# Antibody Fv mutants against a small, acid-soluble spore protein

The target is an alpha/beta-type small, acid-soluble spore protein from Bacillota.

Target sequence: MPKNAKSPSGKGKQKKPKELTPLDRLKLEIAKELGLAEKIASAGWAELTAAESGRLGGVLNRRLKELQLAIGPKGTLIPTAKS

Starting Fv, with heavy (HC) and light (LC) chains each numbered sequentially: VH: QVQLVQSGAEVKKPGSSVKVSCKASGGTFSNYIFGWVRQAPGQGLEWVGSVLMFNGVANYARKFQGRVTITADKSSNIAYMELTSLRFEDTAVYYCARGPLYYDPDSDYDDDDDQEVWGQGTTVTVSS VL: QSALTQPPSASGSPGQSVTISCTGTYNDPVYLDYASWYQQHAGKVPKLMIFETSMRASGVPDRFSGSKSGNTASLTVSGLQAEDEADYYCSSFPLFKLMWVFGGGTKLTVL

This is the structural model for those sequences.
Amino acid sequence: MPKNAKSPSGKGKQKKPKELTPLDRLKLEIAKELGLAEKIASAGWAELTAAESGRLGGVLNRRLKELQLAIGPKGTLIPTAKS
Amino acid sequence: QVQLVQSGAEVKKPGSSVKVSCKASGGTFSNYIFGWVRQAPGQGLEWVGSVLMFNGVANYARKFQGRVTITADKSSNIAYMELTSLRFEDTAVYYCARGPLYYDPDSDYDDDDDQEVWGQGTTVTVSS
Amino acid sequence: QSALTQPPSASGSPGQSVTISCTGTYNDPVYLDYASWYQQHAGKVPKLMIFETSMRASGVPDRFSGSKSGNTASLTVSGLQAEDEADYYCSSFPLFKLMWVFGGGTKLTVL
């Protein structure tokens, strides 16, 4: 592999692919597991019922706890206080 | 540039255990995932397990559940994979690989800290 | 079955294009969002070619491209060259499951 970013500096680099924060990616993974991904894609997040939003939020919290992660700034995921 | 250097080849008897090390050198510490992948002779790549470096949270492929332990030593920058109750079918090259927890849209992918890196592989031979 | 499914082989003549498919299967849902592709020459360590479905890793020529439709990812190798003869693996790493899933591999032969 080329050394540290010393390939042509910025030139020829691909545009960064990420449009989603780590939190957004986790939410979409969960939405797919819950069968909500198509509804979100076609109608948006606001069209989720309270029950659907609650299920997604519950799974999200459980998954974050299992990974020992918390929500950080700008939709990042950061370690919980346990070191 | 970051390199992963794995421990040397091992010859083991059935029923014994092996512990393979993977040391990261160079670069700076950040939030990484270490993955362990094996490849038996003439076979494809097979995931064994993964660990978050910063907290030691691990997950294992079902096939290895109960026989594998993957750990991380943050202070030495070494990940370990221990496989117990070895069988002839465990004969393989065992690779470690390191990647970021996520691709930060604000970071340069060519940064050493953001690149996926593979170790050279450790051959484990199970023979009587 | 919990693996990604790839054809066991693919082939093409020099200068042609070849597409290798990768489809998710059942049991533990595998999400092909952010799929990766690896090239492995015989006796070598796997090399990351494509990540995030369509992004080329550093130093990978633009004749390698990736795409996704539904639960199927595709690797296209255009302008096929002799050195492209290798095994190709698709992979998925659902970010928060700590699962690193590989397809069974495709042996690409350049005729």
């Amino acid at each position: 592999m080329p050394k540290n970013a010393k390939s042509p500096s910025g030139k020829g680099k691909q545009k960064k692919p990420k449009e989603l924060t780590p939190l957004d990616r986790l939410k979409l993974e969960i939405a797919k597991e819950l069968g909500l991904a198509e509804k979100i894609a076609s109608a948006g997040w606001a069209e989720l019922t309270a029950a659907e939003s609650g299920r997604l939020g519950g799974v999200l919290n459980r998954r974050l706890k299992e990974l020992q992660l918390a929500i950080g700034p700008k939709g990042t995921l950061i370690p919980t206080a346990k070191s | 540039q970051v390199q992963l250097v794995q421990s040397g080849a091992e010859v083991k008897k059935p029923g014994s255990s092996v512990k393979v090390s993977c040391k990261a050198s160079g670069g700076t510490f950040s939030n990484y995932i270490f993955g362990w992948v094996r490849q038996a002779p003439g076979q494809g790549l097979e995931w064994v397990g993964s660990v978050l470096m910063f907290n030691g949270v691990a997950n294992y492929a079902r096939k290895f559940q109960g026989r594998v332990t993957i750990t991380a030593d943050k202070s030495s920058n070494i990940a370990y994979m221990e496989l117990t109750s070895l069988r002839f079918e465990d004969t393989a090259v065992y690779y470690c690989a390191r990647g970021p927890l996520y691709y930060d849209p604000d970071s340069d992918y060519d940064d050493d800290d953001d690149q996926e890196v593979w170790g050279q592989g450790t051959t484990v031979t199970v023979s009587s | 079955q919990s693996a990604l499914t790839q054809p066991p082989s693919a082939s093409g003549s020099p200068g042609q294009s070849v597409t290798i498919s990768c489809t998710g299967t059942y049991n533990d849902p595998v999400y092909l969002d952010y799929a990766s592709w690896y090239q492995q020459h015989a006796g070598k360590v796997p090399k990351l070619m494509i990540f995030e479905t369509s992004m080329r890793a550093s130093g990978v020529p633009d004749r390698f491209s990736g795409s996704k439709s539904g639960n199927t990812a595709s690797l296209t190798v255009s302008g096929l060259q002799a050195e492209d003869e290798a095994d190709y693996y698709c992979s998925s790493f659902p970010l928060f499951k700590l699962m690193w899933v590989f397809g069974g591999g495709t042996k690409l032969t350049v005729l």

All structures and binding outcomes here are predictions from modelled interfaces, not measurements.

## LC Phe96→Tyr

Does LC Phe96→Tyr leave the target bound more firmly than the starting design does?

Prediction: No, about as firmly. In CDR-L3, Phe96 packs against target Leu26. In a shifted pose, tyrosine also reaches target Glu29, Ile30, Glu33, Val59 and Arg63, with backbone hydrogen bonds to Glu29 and Arg63. The contacts do not explain why this brings no gain. The starting design remains the working design.

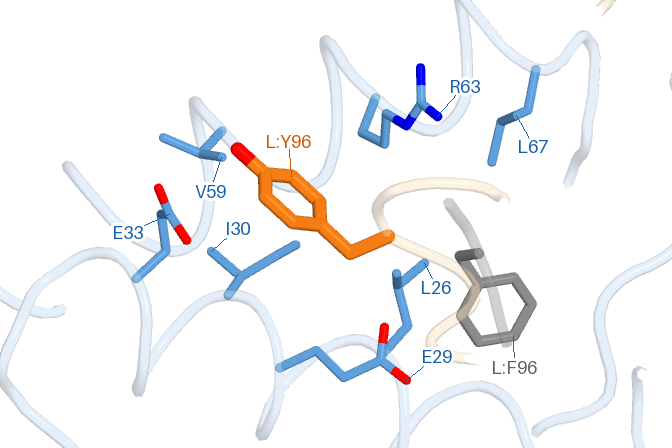
LC Phe96→Tyr near target Leu26, Ile30 and Val59, with the old side chain gray, the new one orange and target residues blue. Each close-up shows one of several predicted models, with close polar atoms joined by dashes; the text counts only contacts that most of the models share.

## LC Arg56→Gly

Does LC Arg56→Gly strengthen the hold on the target?

Prediction: No, binding stays roughly where it was. This CDR-L2 position loses its backbone hydrogen bond to target Gln14. As the pose moves, the salt bridge from LC Asp33 to target Lys32 also goes, while HC Leu52 gains packing on target Leu67. Gains and losses may cancel, and Arg56 stays.

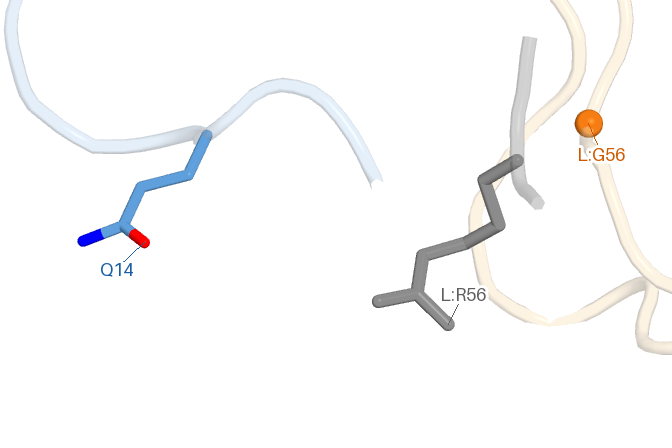
LC Arg56→Gly beside target Gln14.

## HC Asp108→Glu

What does HC Asp108→Glu do to complex formation?

Prediction: It leaves complex formation essentially unaffected. Asp108, in CDR-H3, has no lasting target contact, and the longer glutamate only grazes target Lys6, so its charge probably finds little use. The mutation is not kept.

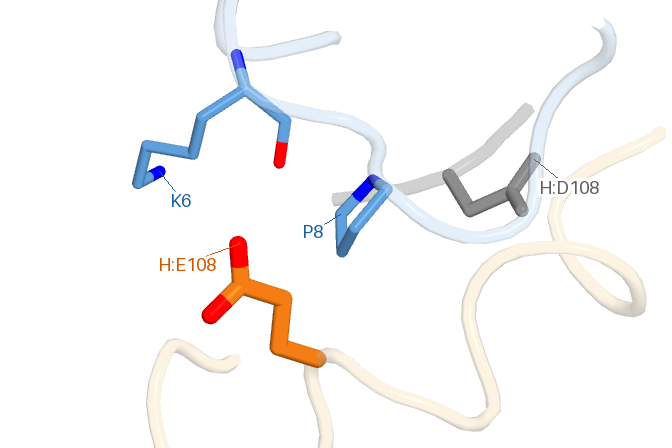
HC Asp108→Glu near target Lys6 and Pro8, with the old binder laid onto the new pose.

## HC Ser107→Leu + LC Leu95→Met

Is HC Ser107→Leu + LC Leu95→Met affinity-enhancing, affinity-reducing or neutral?

Prediction: Neutral. HC position 107 makes no steady contact with either side chain. In CDR-L3, methionine keeps leucine's backbone hydrogen bond to target Glu29 and, in an altered pose, packs on target Pro2 instead of Pro22. One nonpolar side chain seems able to stand in for the other. Neither mutation is carried forward.

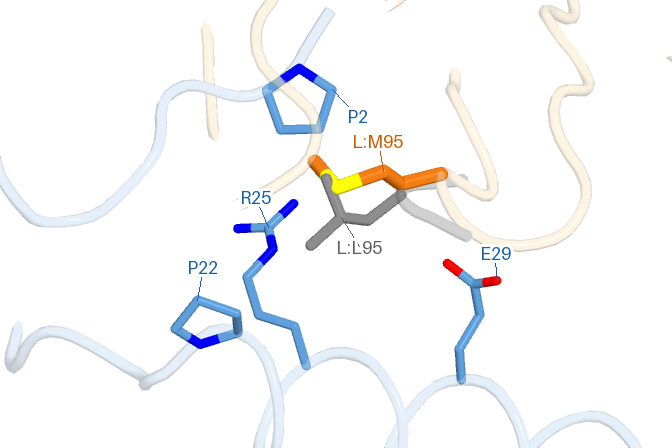
LC Leu95→Met with target Pro2, Pro22, Arg25 and Glu29.

## LC Pro94→Ser

How would LC Pro94→Ser change the interaction with the target?

Prediction: It would strengthen it greatly. Pro94, in CDR-L3, only brushes target Glu29, whereas serine hydrogen-bonds to it. Proline has no donor to offer a carboxylate, and removing its ring may also let the loop settle differently.

The pose shifts, and HC Asn31, Leu52 and Phe54 gain packing on target Pro79, Leu67 and Gln68, respectively, while HC Val57 leaves Gln68. The benefit may therefore extend beyond one bond. This mutant becomes the working design.

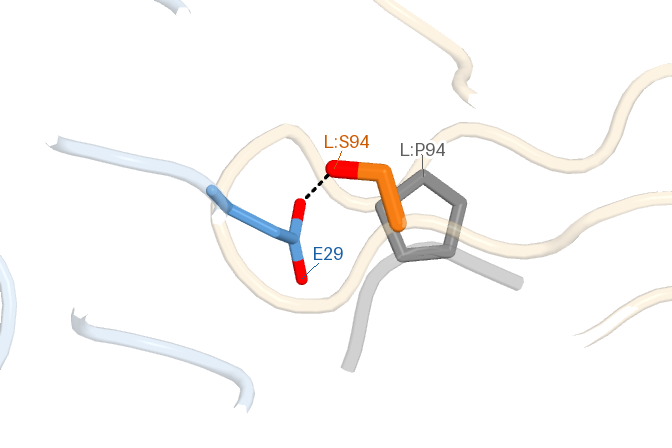
LC Pro94→Ser beside target Glu29.

## HC Thr28→Pro + LC Leu95→Arg

Is the target held more firmly with HC Thr28→Pro + LC Leu95→Arg than by the working design?

Prediction: No, less firmly. HC position 28, in CDR-H1, has no steady contact before or after. LC Arg95 loses the backbone hydrogen bond to target Glu29 and brings a positive charge close to target Arg25. Repulsion is a plausible cause, although the two mutations are not separated. Both are dropped.

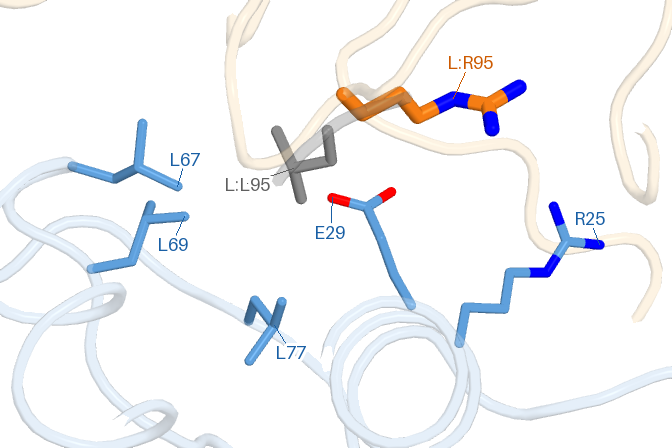
LC Leu95→Arg with target Arg25, Glu29 and Leu67.

## HC Tyr103→Pro

Does HC Tyr103→Pro tighten the binder's grip?

Prediction: No, it stays about the same. This CDR-H3 tyrosine only skims target Lys16, Pro22 and Arg25, and proline makes similarly faint contact with target Lys3 and Pro22 in a shifted pose. The aromatic ring apparently contributes little here. The working design is unchanged.

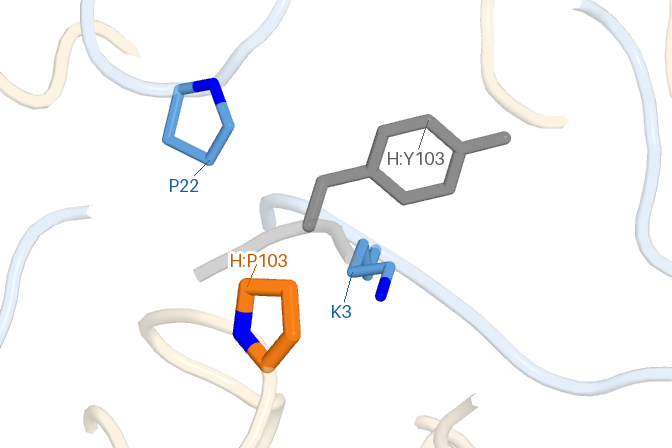
HC Tyr103→Pro near target Lys3 and Pro22, with the old binder laid onto the new pose.

## HC Asp104→Pro + LC Tyr31→Pro

What is the effect of HC Asp104→Pro + LC Tyr31→Pro on complex formation?

Prediction: Complex formation is largely unaffected. HC position 104 gives up marginal contacts with target Lys16 and Thr76. In CDR-L1, Tyr31 packs on target Lys32, while proline merely grazes Lys32 and Glu29. Some HC packing on target Leu69 and Pro79 also disappears, so the contacts do not account for the even result. Neither proline is kept.

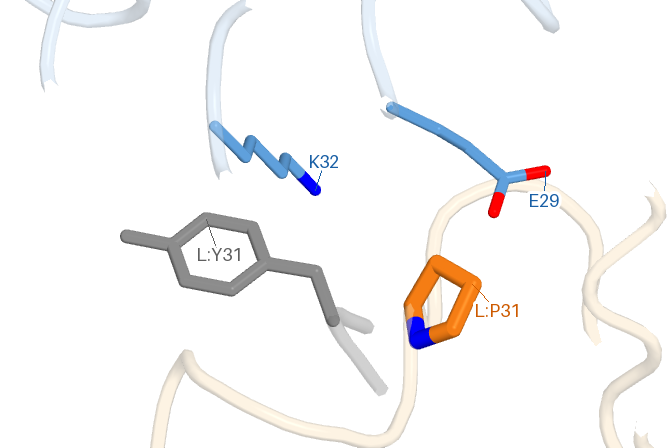
LC Tyr31→Pro beside target Glu29 and Lys32.

## LC Arg56→Phe

Would you class LC Arg56→Phe as affinity-enhancing, affinity-reducing or neutral?

Prediction: Neutral. The backbone hydrogen bond to target Gln14 is lost, and phenylalanine makes only glancing contact with target Lys11. Since glycine is also tolerated, this bond to a target loop looks dispensable. Arg56 stays.

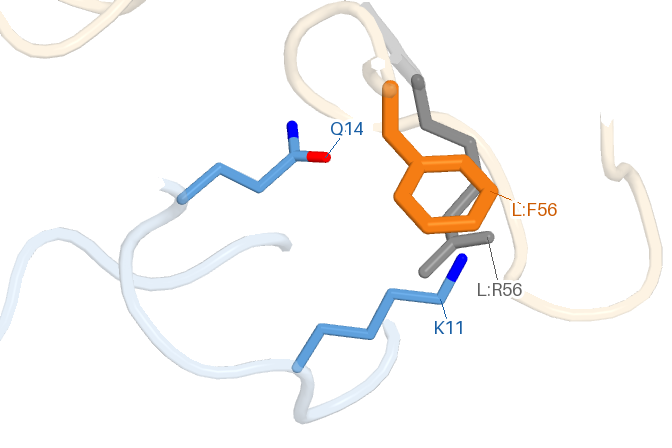
LC Arg56→Phe near target Lys11 and Gln14.

## HC Gly99→Arg + LC Phe96→Tyr

How would HC Gly99→Arg + LC Phe96→Tyr alter the interaction?

Prediction: It would strengthen it. HC position 99, in CDR-H3, has no steady target contact as either residue. In the working design, LC Phe96 already packs against target Leu26, Glu29, Ile30, Glu33, Val59 and Arg63, with a backbone hydrogen bond to Arg63. Tyrosine keeps all this and adds a backbone hydrogen bond to Glu29.

That bond may help, but tyrosine alone is neutral in the starting design, and arginine could act indirectly on its loop. Neither can take sole credit, and both enter the working design.

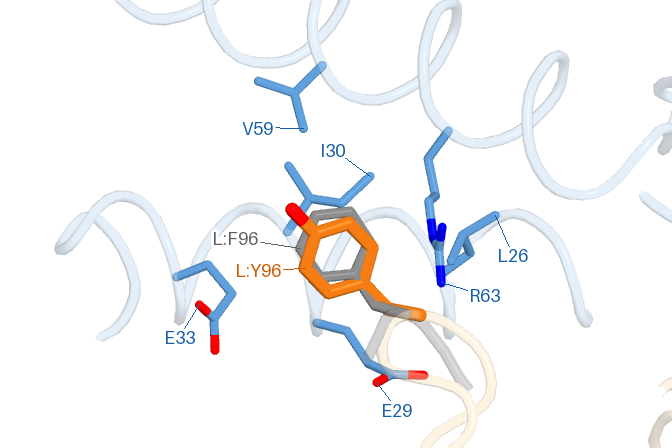
LC Phe96→Tyr among target Leu26, Glu29, Ile30, Glu33, Val59 and Arg63.

## LC Leu95→Glu

Does LC Leu95→Glu leave the target more firmly bound than the working design does?

Prediction: No, far less firmly. Glutamate keeps the backbone hydrogen bond to target Glu29 and gains a salt bridge to target Arg25. However, it loses leucine's packing on target Leu67 and sits close to Glu29's negative charge. With both an acid and a base nearby, either charge at position 95 probably meets repulsion, which would also fit the arginine mutant. Leu95 is retained.

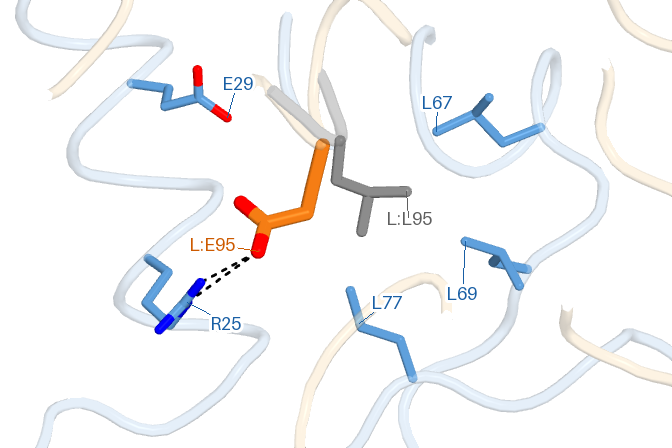
LC Leu95→Glu with target Arg25, Glu29 and Leu67.

## LC Tyr96→Leu

Does LC Tyr96→Leu strengthen the hold on the target?

Prediction: No, binding gets weaker. Leucine still packs on target Leu26, Glu29, Ile30 and Arg63, but loses Glu33, Val59 and the backbone hydrogen bonds. Being hydrophobic seems insufficient without the reach and flat face of a large ring. Tyr96 stays.

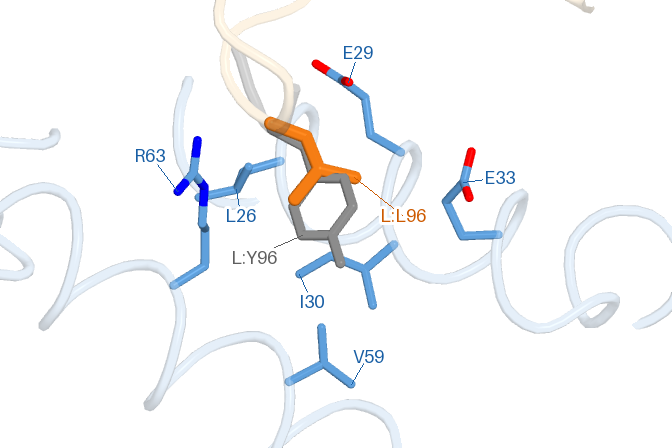
LC Tyr96→Leu with target Leu26, Ile30, Glu33 and Val59.

## HC Asp110→Tyr + LC Tyr96→Phe

What does HC Asp110→Tyr + LC Tyr96→Phe do to complex formation?

Prediction: It leaves complex formation about the same. In CDR-H3, a faint contact between Asp110 and target Lys13 gives way to tyrosine packing on target Lys16. LC Phe96 preserves tyrosine's packing and backbone hydrogen bonds. This suggests that the ring matters more than the hydroxyl, though the HC mutation could mask a loss. The pair is not adopted.

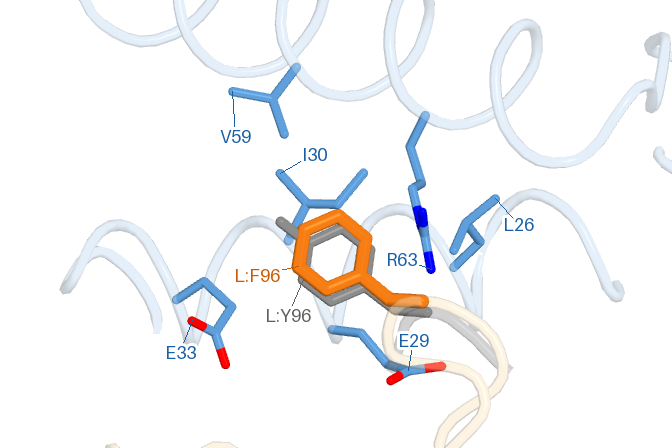
LC Tyr96→Phe among target Leu26, Ile30, Val59 and Arg63.

## HC Asn55→Gly + LC Tyr96→Thr

Is HC Asn55→Gly + LC Tyr96→Thr affinity-enhancing, affinity-reducing or neutral?

Prediction: Affinity-reducing. In CDR-H2, Asn55 hydrogen-bonds to target Gln68 and the backbone of Leu67, while glycine only brushes Gln68. LC Thr96 hydrogen-bonds to target Glu29 and Glu33 but no longer packs on Ile30, Glu33, Val59 or Arg63. Both sites lose contacts, so either could be responsible, and both mutations are discarded.

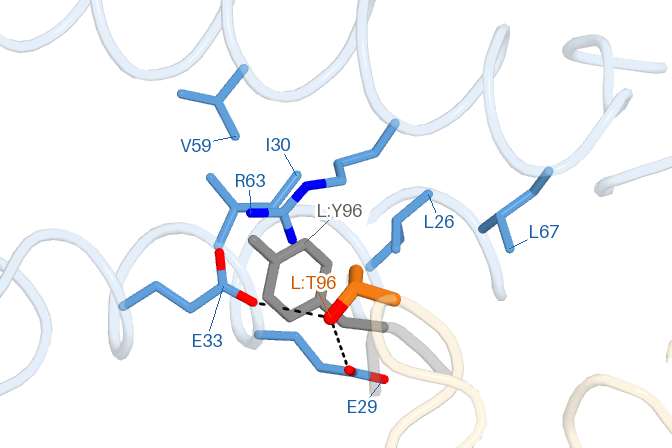
LC Tyr96→Thr with target Leu26, Glu29, Ile30 and Glu33.

## LC Lys97→Arg

How would LC Lys97→Arg change the interaction with the target?

Prediction: It would strengthen it. Both residues form a salt bridge from CDR-L3 to target Glu33, and arginine actually loses lysine's packing on that residue. The contacts alone do not explain the gain, though arginine's flat guanidinium group may pair better with the carboxylate. Arg97 joins the working design.

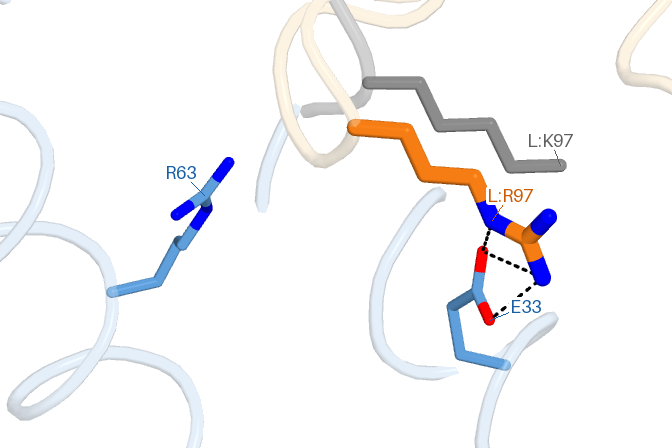
LC Lys97→Arg near target Glu33 and Arg63.

## LC Tyr96→His

Is the target bound more firmly with LC Tyr96→His than by the working design?

Prediction: No, less firmly. Histidine keeps the backbone hydrogen bonds and most of the packing, and adds a hydrogen bond to target Glu33, but it no longer reaches target Val59. Its smaller, more polar ring probably suits the nonpolar part of this site less well. Tyrosine is kept.

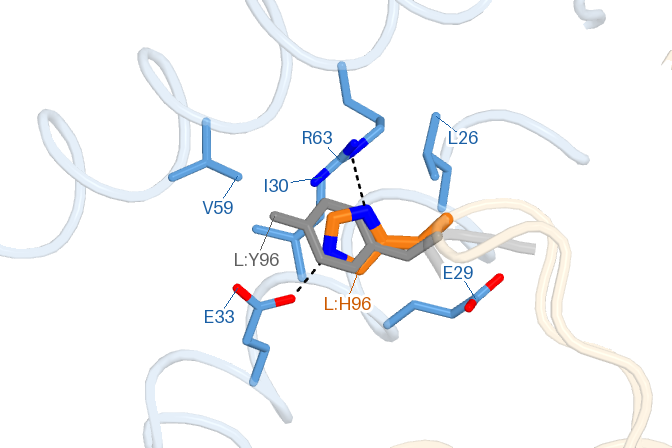
LC Tyr96→His with target Ile30, Glu33 and Val59.

## LC Tyr96→Ser

Does LC Tyr96→Ser strengthen the binder's grip?

Prediction: No, binding gets much weaker. Serine hydrogen-bonds to target Glu33 and Arg63 and keeps the backbone bond to Glu29, but packs only on Glu29. LC Arg97 also comes close to the like charge of target Arg63. The polar bonds apparently cannot replace the ring's cover of target Leu26, Ile30 and Val59. The mutant is set aside.

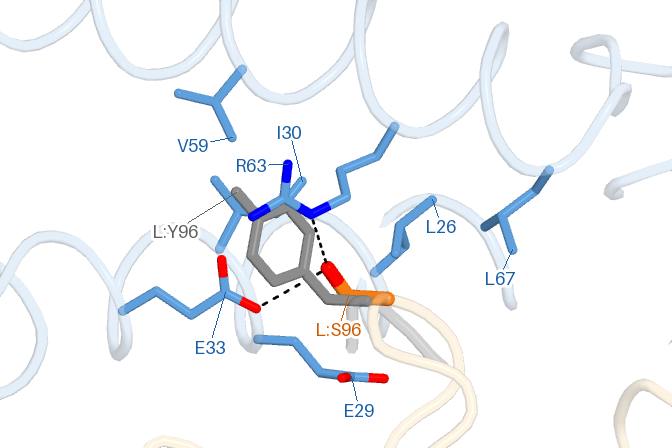
LC Tyr96→Ser with target Leu26, Glu29, Ile30, Glu33, Val59 and Arg63.

## The final design

The best design carries HC Gly99→Arg + LC Pro94→Ser + LC Phe96→Tyr + LC Lys97→Arg. It is predicted to bind far better than the starting design, with a confidently modelled interface.

Final sequence: VH: QVQLVQSGAEVKKPGSSVKVSCKASGGTFSNYIFGWVRQAPGQGLEWVGSVLMFNGVANYARKFQGRVTITADKSSNIAYMELTSLRFEDTAVYYCARRPLYYDPDSDYDDDDDQEVWGQGTTVTVSS VL: QSALTQPPSASGSPGQSVTISCTGTYNDPVYLDYASWYQQHAGKVPKLMIFETSMRASGVPDRFSGSKSGNTASLTVSGLQAEDEADYYCSSFSLYRLMWVFGGGTKLTVL

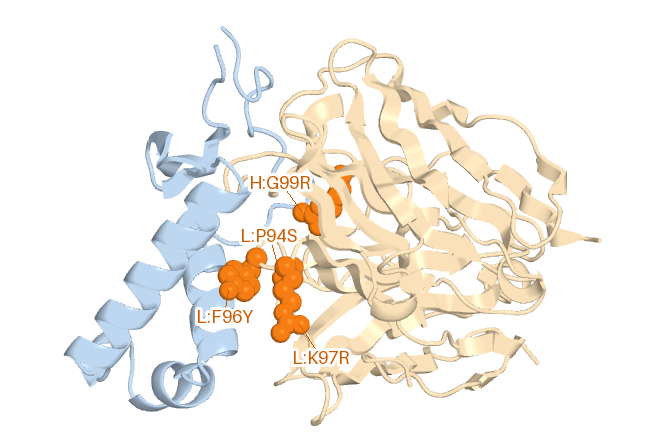
The whole final complex, with the target pale blue, the binder pale orange and side chains that differ from the start as orange spheres.

## What this target wants from a binder

The predictions favor a close fit between CDR-L3 and the target's helices. They favor a small hydrogen-bond donor, serine, at LC 94 for target Glu29, and a nonpolar residue such as leucine at LC 95. LC 96 does best with tyrosine or phenylalanine against target Leu26, Ile30 and Val59, and LC 97 with arginine opposite target Glu33.

Around this core, the model places HC Leu52, Phe54, Asn55, Leu101 and Tyr102 along target Leu67 to Leu69, Leu77 and Pro79, while LC Asp33 and Glu52 pair with target Lys32 and Arg25. Most of these binder positions are untested. HC Arg99 is retained, but its own contribution is unresolved.

Mutations facing the target's lysine-rich N-terminal stretch make little predicted difference. The predictions argue against proline at LC 94, either charge at LC 95, and smaller side chains at LC 96, even when the replacement brings a new salt bridge or hydrogen bond.